Nanobody substitutions against a Meloidogyne RRM domain

The β-sheet of an RNA recognition motif (RRM) is an awkward surface to bind: it is fairly flat, and its exposed hydrophobic side chains sit among charged ones. A binder has to cover the former without stranding the latter away from water. Here the target was an RRM domain-containing protein from Meloidogyne, and the binder a nanobody.

Target sequence: MVTPGRIIFIGNIPYNTSRKELADVCANYGTVVDVRIVPSLPDSDRPTVGFAEFQDQKGAENAIRNMNDFDMNGHLLIVKRIGN

Starting nanobody: QVQLVESGGRLVQTGGSLRLSCAASGDIYNILFMGWFRQAPGKEREFVAAISTSDGSTYYADSVAGRFTISRDNAKNTVALQMNSLKPEDTAIYYCAAFARYEGRPFTEYWGQGTQVTVSS

Predicted starting complex, target first:
């Protein structure tokens, strides 16, 4: 069973953000295993949400503390812990 | 492997309230969060609300914050969306979604069939 300590929720993701773009941002905080943007909204002007999995808990904790203010194309990302 | 069934969508008047429910069944133990999305005719599906299955943390789209409340009944493995102060722009098909992470597999998403909410003026 994968524990939630390596996974983060990401809000306020700009429209037109690709999976690769989000993964590249996350990689500043740790080794990234996977990302998902949900739903993909290429023609929407509303921000969306997603999540990312890091290789270890330290990457996820680093992102929770330090990615929350990351300015992505004019949107400040919101990062939340998924459970304990 | 996970089935999601929404219920509760109907016609309501502006200013009214409505509660949607989503029952999850099947291989539910790896679900990390559940949520609601909506799609109005001719528009893209948009995020509404999400809740973590582990600690109950919630997140809401700005357009519904303060009016909608997402909650989870762990005993029945159901998620509800309480919608208050409804507006015509809330008219949409509302979809329940669940997002799971299985060891050795990429993130997996599951969607319900949708339930129609119509808000009349």
């Amino acid at each position: 069973m994968v524990t939630p300590g390596r996974i983060i929720f990401i809000g306020n993701i700009p429209y037109n953000t690709s999976r690769k773009e989000l993964a590249d941002v996350c990689a500043n905080y740790g080794t990234v295993v996977d990302v998902r943007i949900v739903p993909s909204l290429p023609d929407s002007d509303r921000p969306t949400v997603g999540f990312a999995e890091f290789q270890d808990q330290k990457g996820a904790e680093n992102a929770i503390r330090n990615m929350n203010d990351f300015d992505m194309n004019g949107h400040l990302l919101i990062v939340k812990r998924i459970g304990n | 492997q996970v089935q999601l069934v929404e219920s509760g969508g109907r016609l309501v008047q502006t200013g009214g309230s409505l509660r949607l429910s989503c029952a999850a069944s099947g291989d539910i133990y790896n679900i990390l969060f559940m949520g609601w999305f909506r799609q109005a005719p001719g528009k893209e599906r948009e995020f509404v609300a999400a809740i973590s299955t582990s600690d109950g943390s919630t997140y809401y789209a700005d357009s519904v914050a303060g009016r909608f409340t997402i909650s989870r009944d762990n005993a029945k493995n159901t998620v509800a969306l309480q919608m208050n102060s409804l507006k015509p722009e809330d008219t949409a098909i509302y979809y329940c979604a669940a997002f799971a992470r299985y060891e050795g597999r990429p993130f997996t998403e599951y969607w319900g069939q949708g339930t129609q909410v119509t808000v009349s003026s």

Nothing was measured at the bench, so every structure and outcome below comes from computation. Each candidate was compared with its parent, the best design up to that point. Numbering runs sequentially along each chain rather than following an antibody scheme, and all substitutions are in the nanobody.

1. T53->W changed CDR2 of the starting design, which had no reliable pose to read contacts from. Predicted binding was stronger, and this candidate became the parent. W53 made no consistent contact with the target, so the contacts do not explain the gain.

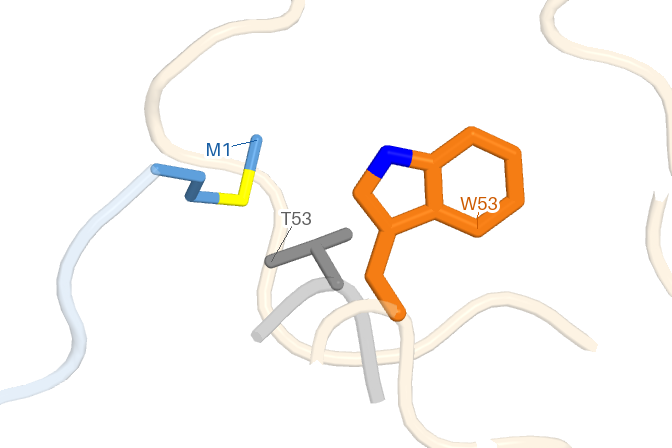
T53->W near target M1, with the old side chain gray, the new one orange and target residues blue. Each close-up shows one of several predicted models, with close polar atoms joined by dashes; a bond that most other predictions lack is treated as absent in the text.

2. Y29->I/I31->Y/L32->Q altered CDR1, where Y29 grazed the target's M1, I31 had no regular partner and L32 lay against the target's I7 and I82. Predicted binding was much weaker, and the pose became uncertain. A polar glutamine may suit those two isoleucines poorly, though the three substitutions were not separated.

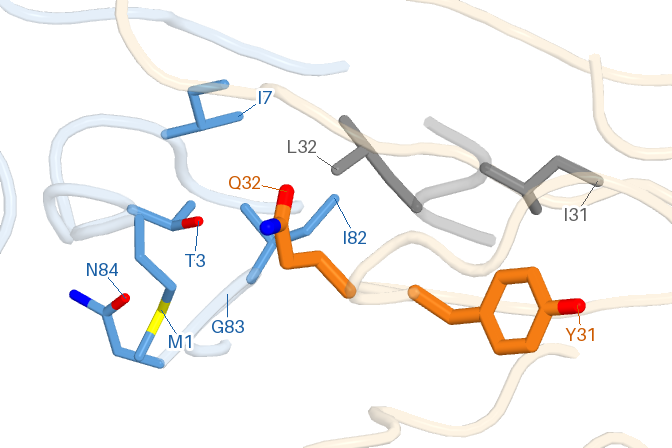
L32->Q and I31->Y with target M1, T3, I7, I82, G83 and N84.

3. F107->Y added a hydroxyl to a CDR3 ring that rested on the target's I7, R36 and F51. This made predicted binding far weaker and left no dependable pose. The hydroxyl probably lacked either room or a hydrogen-bond partner.

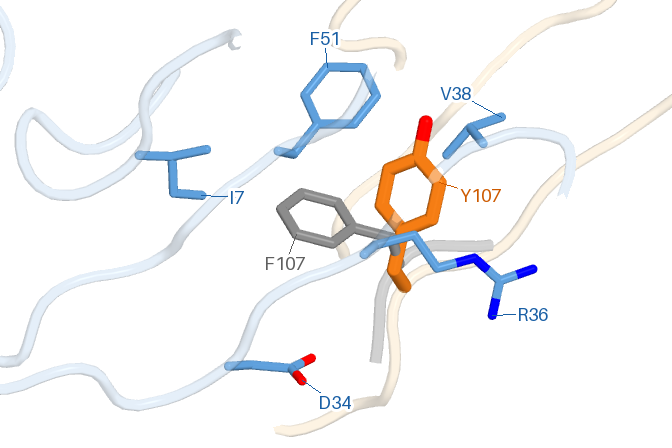
F107->Y with target I7, D34, R36, V38 and F51.

4. R101->Q neutralized a CDR3 residue that touched the target's I7 and formed a salt bridge with its E53. The candidate was predicted to bind much more weakly and could not be placed reliably. Glutamine can hydrogen-bond but cannot balance a carboxylate, so the lost charge is the likely cause.

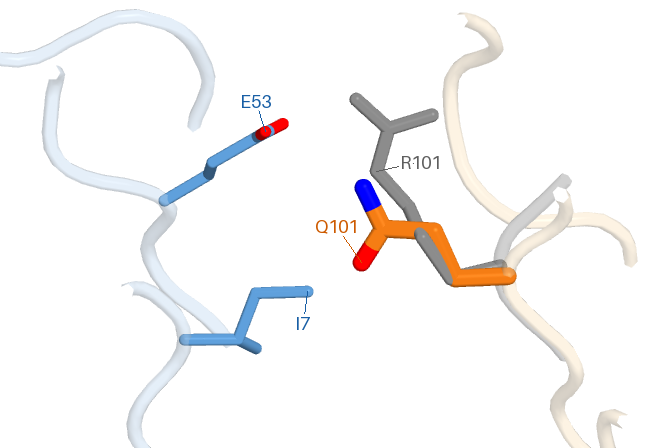
R101->Q with target I7 and E53.

5. Y59->E/P106->E introduced two acids. In CDR2, Y59 had leaned on the target's F9 and K80, while P106 in CDR3 only brushed its D34. Predicted binding came out far weaker, with no settled pose. Lost aromatic packing, repulsion from D34, or both could be responsible.

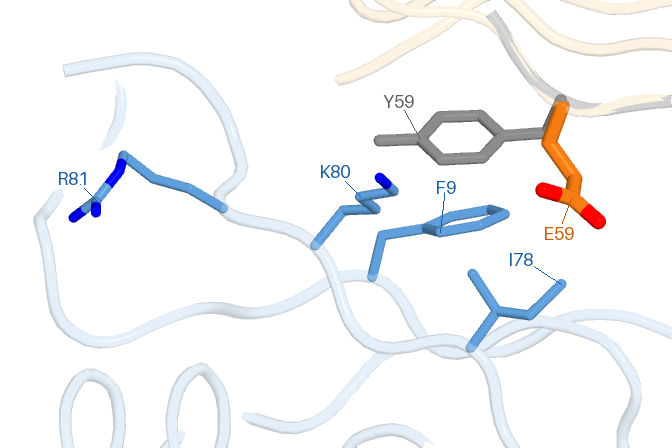
Y59->E with target F9, I78, K80 and R81.

6. N30->Y/D55->Y/Y59->D replaced Y59 again, along with two peripheral residues: N30 skimmed the target's M1, and D55 its R81 and G83. The result was much weaker predicted binding and an unresolved pose. As in candidate 5, the ring against the target's F9 was gone, which casts suspicion on position 59 without isolating it.

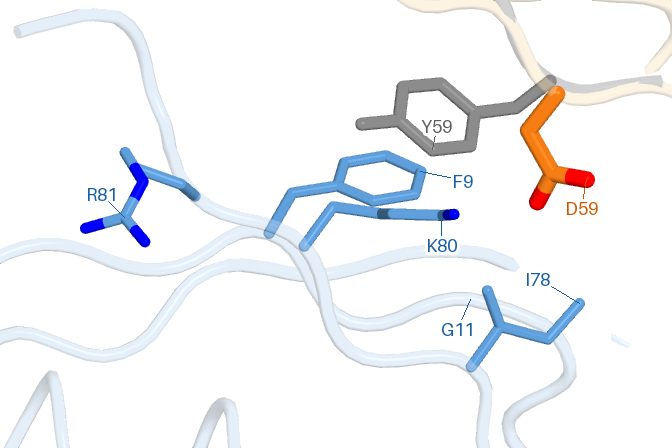
Y59->D with target F9, G11, I78, K80 and R81.

7. P106->V exchanged the proline at the edge of the target's D34 for a β-branched residue. Predicted binding weakened, and the pose was no longer trustworthy. So slight an original contact does not explain this; valine may have altered the shape of CDR3.

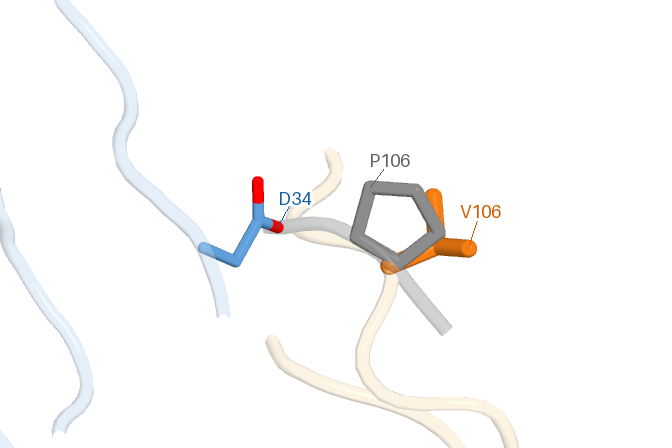
P106->V with target D34.

8. F33->S/F107->I removed two rings: F33 in CDR1 contacted the target's F9, F51 and I82, and F107 its I7, R36 and F51. Binding was predicted to be weaker, with no clear pose. Isoleucine may be a poor stand-in for a flat ring, or serine too polar for its surroundings.

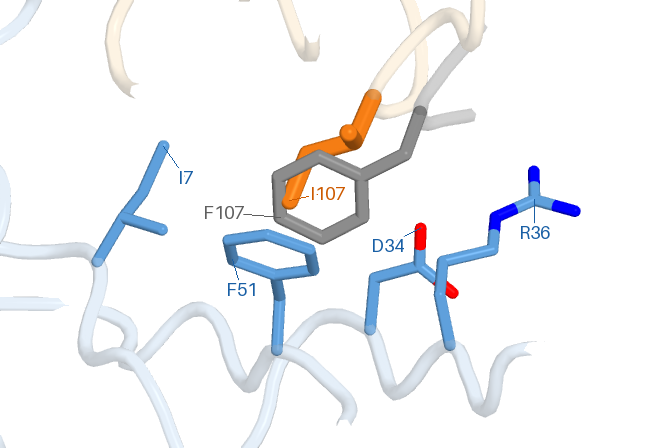
F107->I with target I7, D34, R36 and F51.

9. S52->L enlarged a CDR2 residue that had only just reached the target's G83. Predicted binding was much stronger, making this the new parent. L52 packed against the target's F9, K80 and I82, probably covering nonpolar surface that serine had left open. Elsewhere, nanobody E44, F47 and F107 picked up contacts with the target's D43, T48 and E53, respectively.

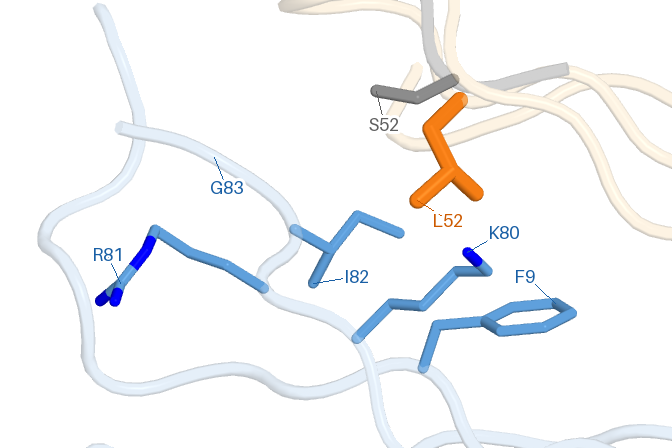
S52->L with target F9, K80, R81, I82 and G83.

10. S54->G/S57->D changed two CDR2 serines, the first resting on the target's G83 and the second lightly touching its K80. Predicted binding grew stronger, and both substitutions were carried forward. G54 kept only a glancing contact with G83, while D57 packed against K80 and formed a salt bridge with it. That charge pair is a plausible explanation, although glycine's backbone freedom may also have helped.

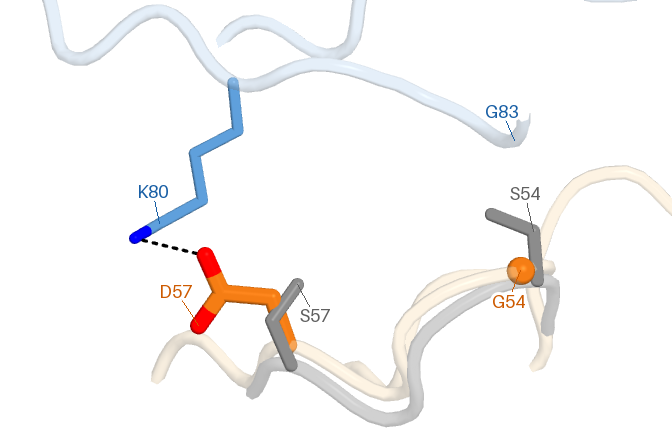
S54->G and S57->D with target K80 and G83.

11. L32->I/F33->A/E109->D spanned CDR1 and CDR3. L32 had contacted the target's I7, F51 and I82, F33 its F9, V49 and F51, and E109 had hydrogen-bonded to its S40. Stronger predicted binding made this candidate the parent. I32 kept leucine's partners, A33 retained only F51, and D109 traded S40 for a salt bridge with the target's R36. Nanobody F107 gained a backbone hydrogen bond to the target's D34 and packing on its V35, while W111 lost the target's P39. Less bulk may have let the loops settle differently, but no single substitution can be credited.

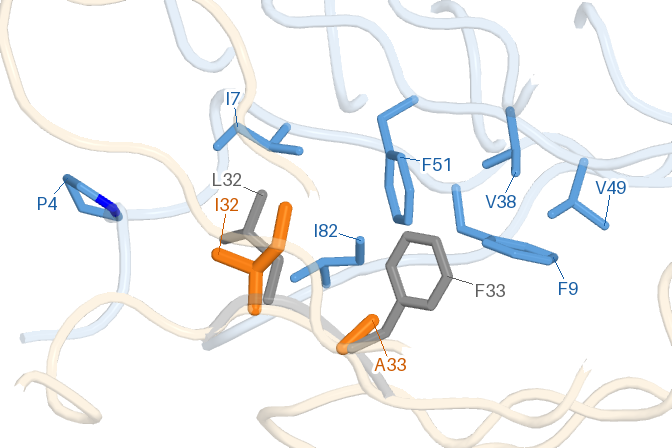
L32->I and F33->A with target P4, I7, F9, V38, V49, F51 and I82.

12. N30->D put a charge on the CDR1 residue that skimmed the target's M1. Predicted binding was about the same, so the parent stayed. D30 had no persistent partner, suggesting that it lay outside the working interface.

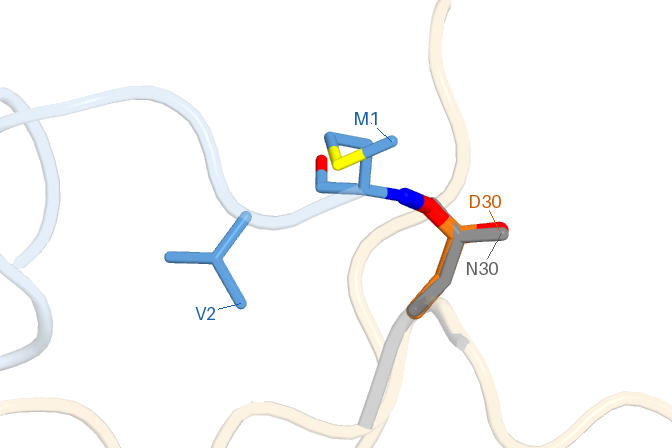
N30->D with target M1 and V2.

13. P106->G removed the rigid proline beside the target's D34. Predicted binding hardly moved, and the substitution was not kept. G106 still brushed D34, but nanobody F107 lost its backbone hydrogen bond there. Nanobody E103 gained a salt bridge with the target's R6 while also approaching its like-charged E53, so gains and losses may have cancelled.

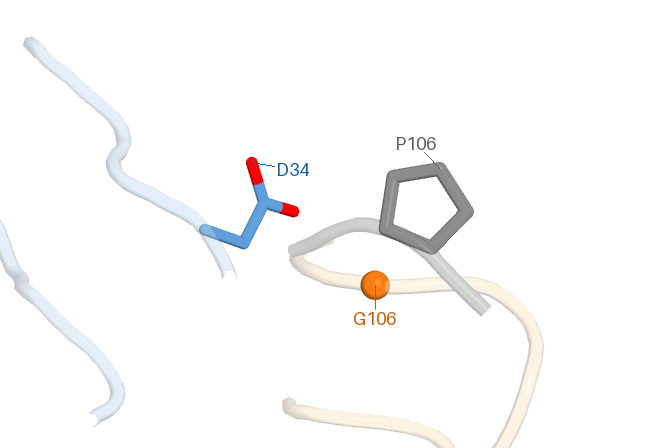
P106->G with target D34.

14. P106->K placed a positive charge at that same light contact with the target's D34. Predicted binding was essentially unchanged, and the parent was retained. K106 packed against D34 without forming a salt bridge, and nanobody R101 added packing on the target's E53. Proline thus seemed dispensable in this parent, although valine had cost an earlier one.

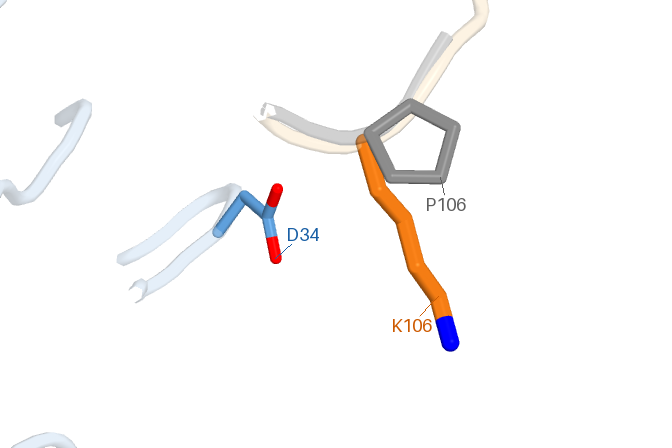
P106->K with target D34.

15. G54->D/Y59->K/F107->Y touched both CDR2 and CDR3. G54 grazed the target's G83 and N84. Y59 by now covered its F9, G11, V49, I78 and K80 and hydrogen-bonded to its N12 backbone, while F107 contacted its I7, D34 to R36 and F51 to E53. Predicted binding was far weaker, and no convincing pose remained. F107->Y had been costly alone, and lysine at 59 may have added repulsion from K80.

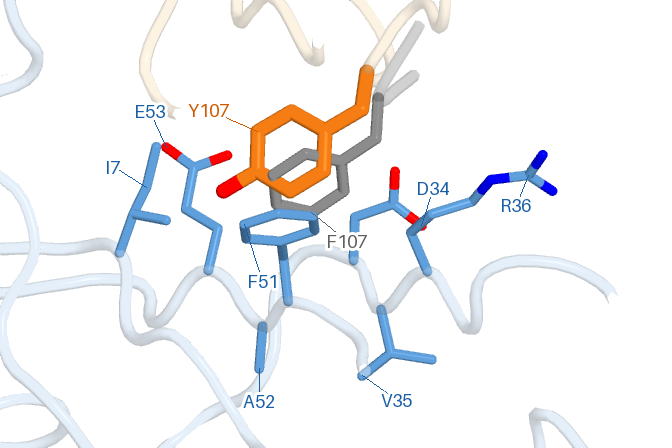
F107->Y with target I7, D34, V35, R36, F51, A52 and E53.

16. L52->I/G54->N/D57->S reworked CDR2, where L52 lay on the target's F9, K80 and I82, G54 skirted its G83 and N84, and D57 paired with its K80. The prediction was for weaker binding. I52 kept F9 and I82 but lost K80, S57 scarcely reached that lysine, and nanobody Y59 no longer packed on it. N54 gained a hydrogen bond to the G83 backbone, while nanobody W53 lost its own. The loosened hold on K80 is a likely contributor.

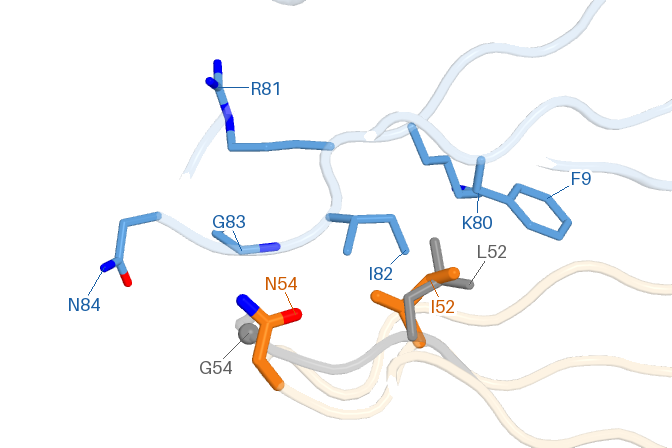
L52->I and G54->N with target F9, K80, R81, I82, G83 and N84.

17. R101->K swapped one base for another where arginine touched the target's I7 and bridged to its D34 and E53. Predicted binding stayed about level, leaving the parent in place. K101 preserved both salt bridges and packed on I7 and E53. Taken with candidate 4, this suggests that the charge mattered more than arginine's particular shape.

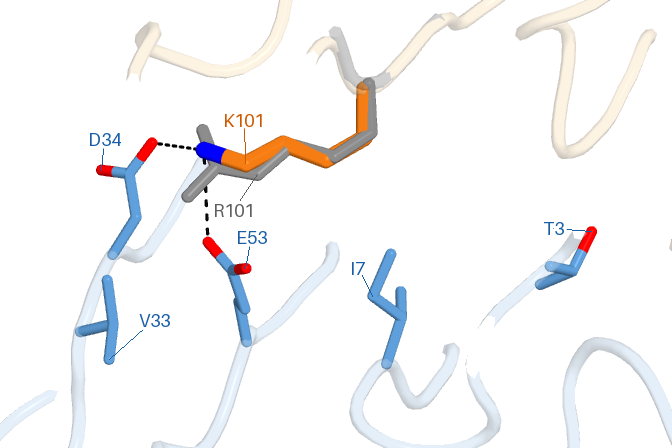
R101->K with target T3, I7, V33, D34 and E53.

The best design was candidate 11, carrying L32->I/F33->A/S52->L/T53->W/S54->G/S57->D/E109->D. It had a confidently modelled interface and far stronger predicted binding than the start.

Final nanobody: QVQLVESGGRLVQTGGSLRLSCAASGDIYNIIAMGWFRQAPGKEREFVAAILWGDGDTYYADSVAGRFTISRDNAKNTVALQMNSLKPEDTAIYYCAAFARYEGRPFTDYWGQGTQVTVSS

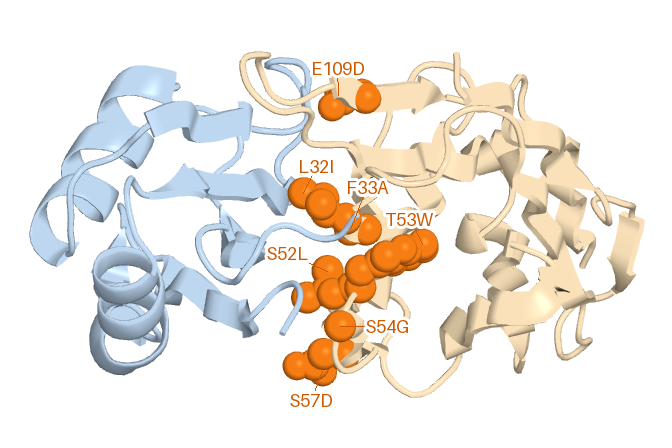
The final complex, with the target pale blue, the nanobody pale orange and side chains that differ from the start as orange spheres.

For this target, the predictions favor hydrophobic cover over I7, F9, F51 and I82. On the nanobody, that means leucine at 52, phenylalanine at 107, an aliphatic residue at 32 and probably tyrosine at 59, while alanine suffices at 33. Framework residues extend the cover, with F37 and W111 on the target's V38 and F47 on its V49.

Around that core, the predictions favor complementary charges: arginine or lysine at 101 for the target's D34 and E53, and aspartates at 57 and 109 for its K80 and R36, though neither aspartate was tested alone. Tryptophan at 53 also helped, for reasons that remain unclear.

The clearest things to avoid are a hydroxyl on the ring at 107 and loss of the positive charge at 101. Valine at 106 was also unfavorable, and every candidate with a charge at 59 or glutamine at 32 had much weaker predicted binding, though always alongside other substitutions.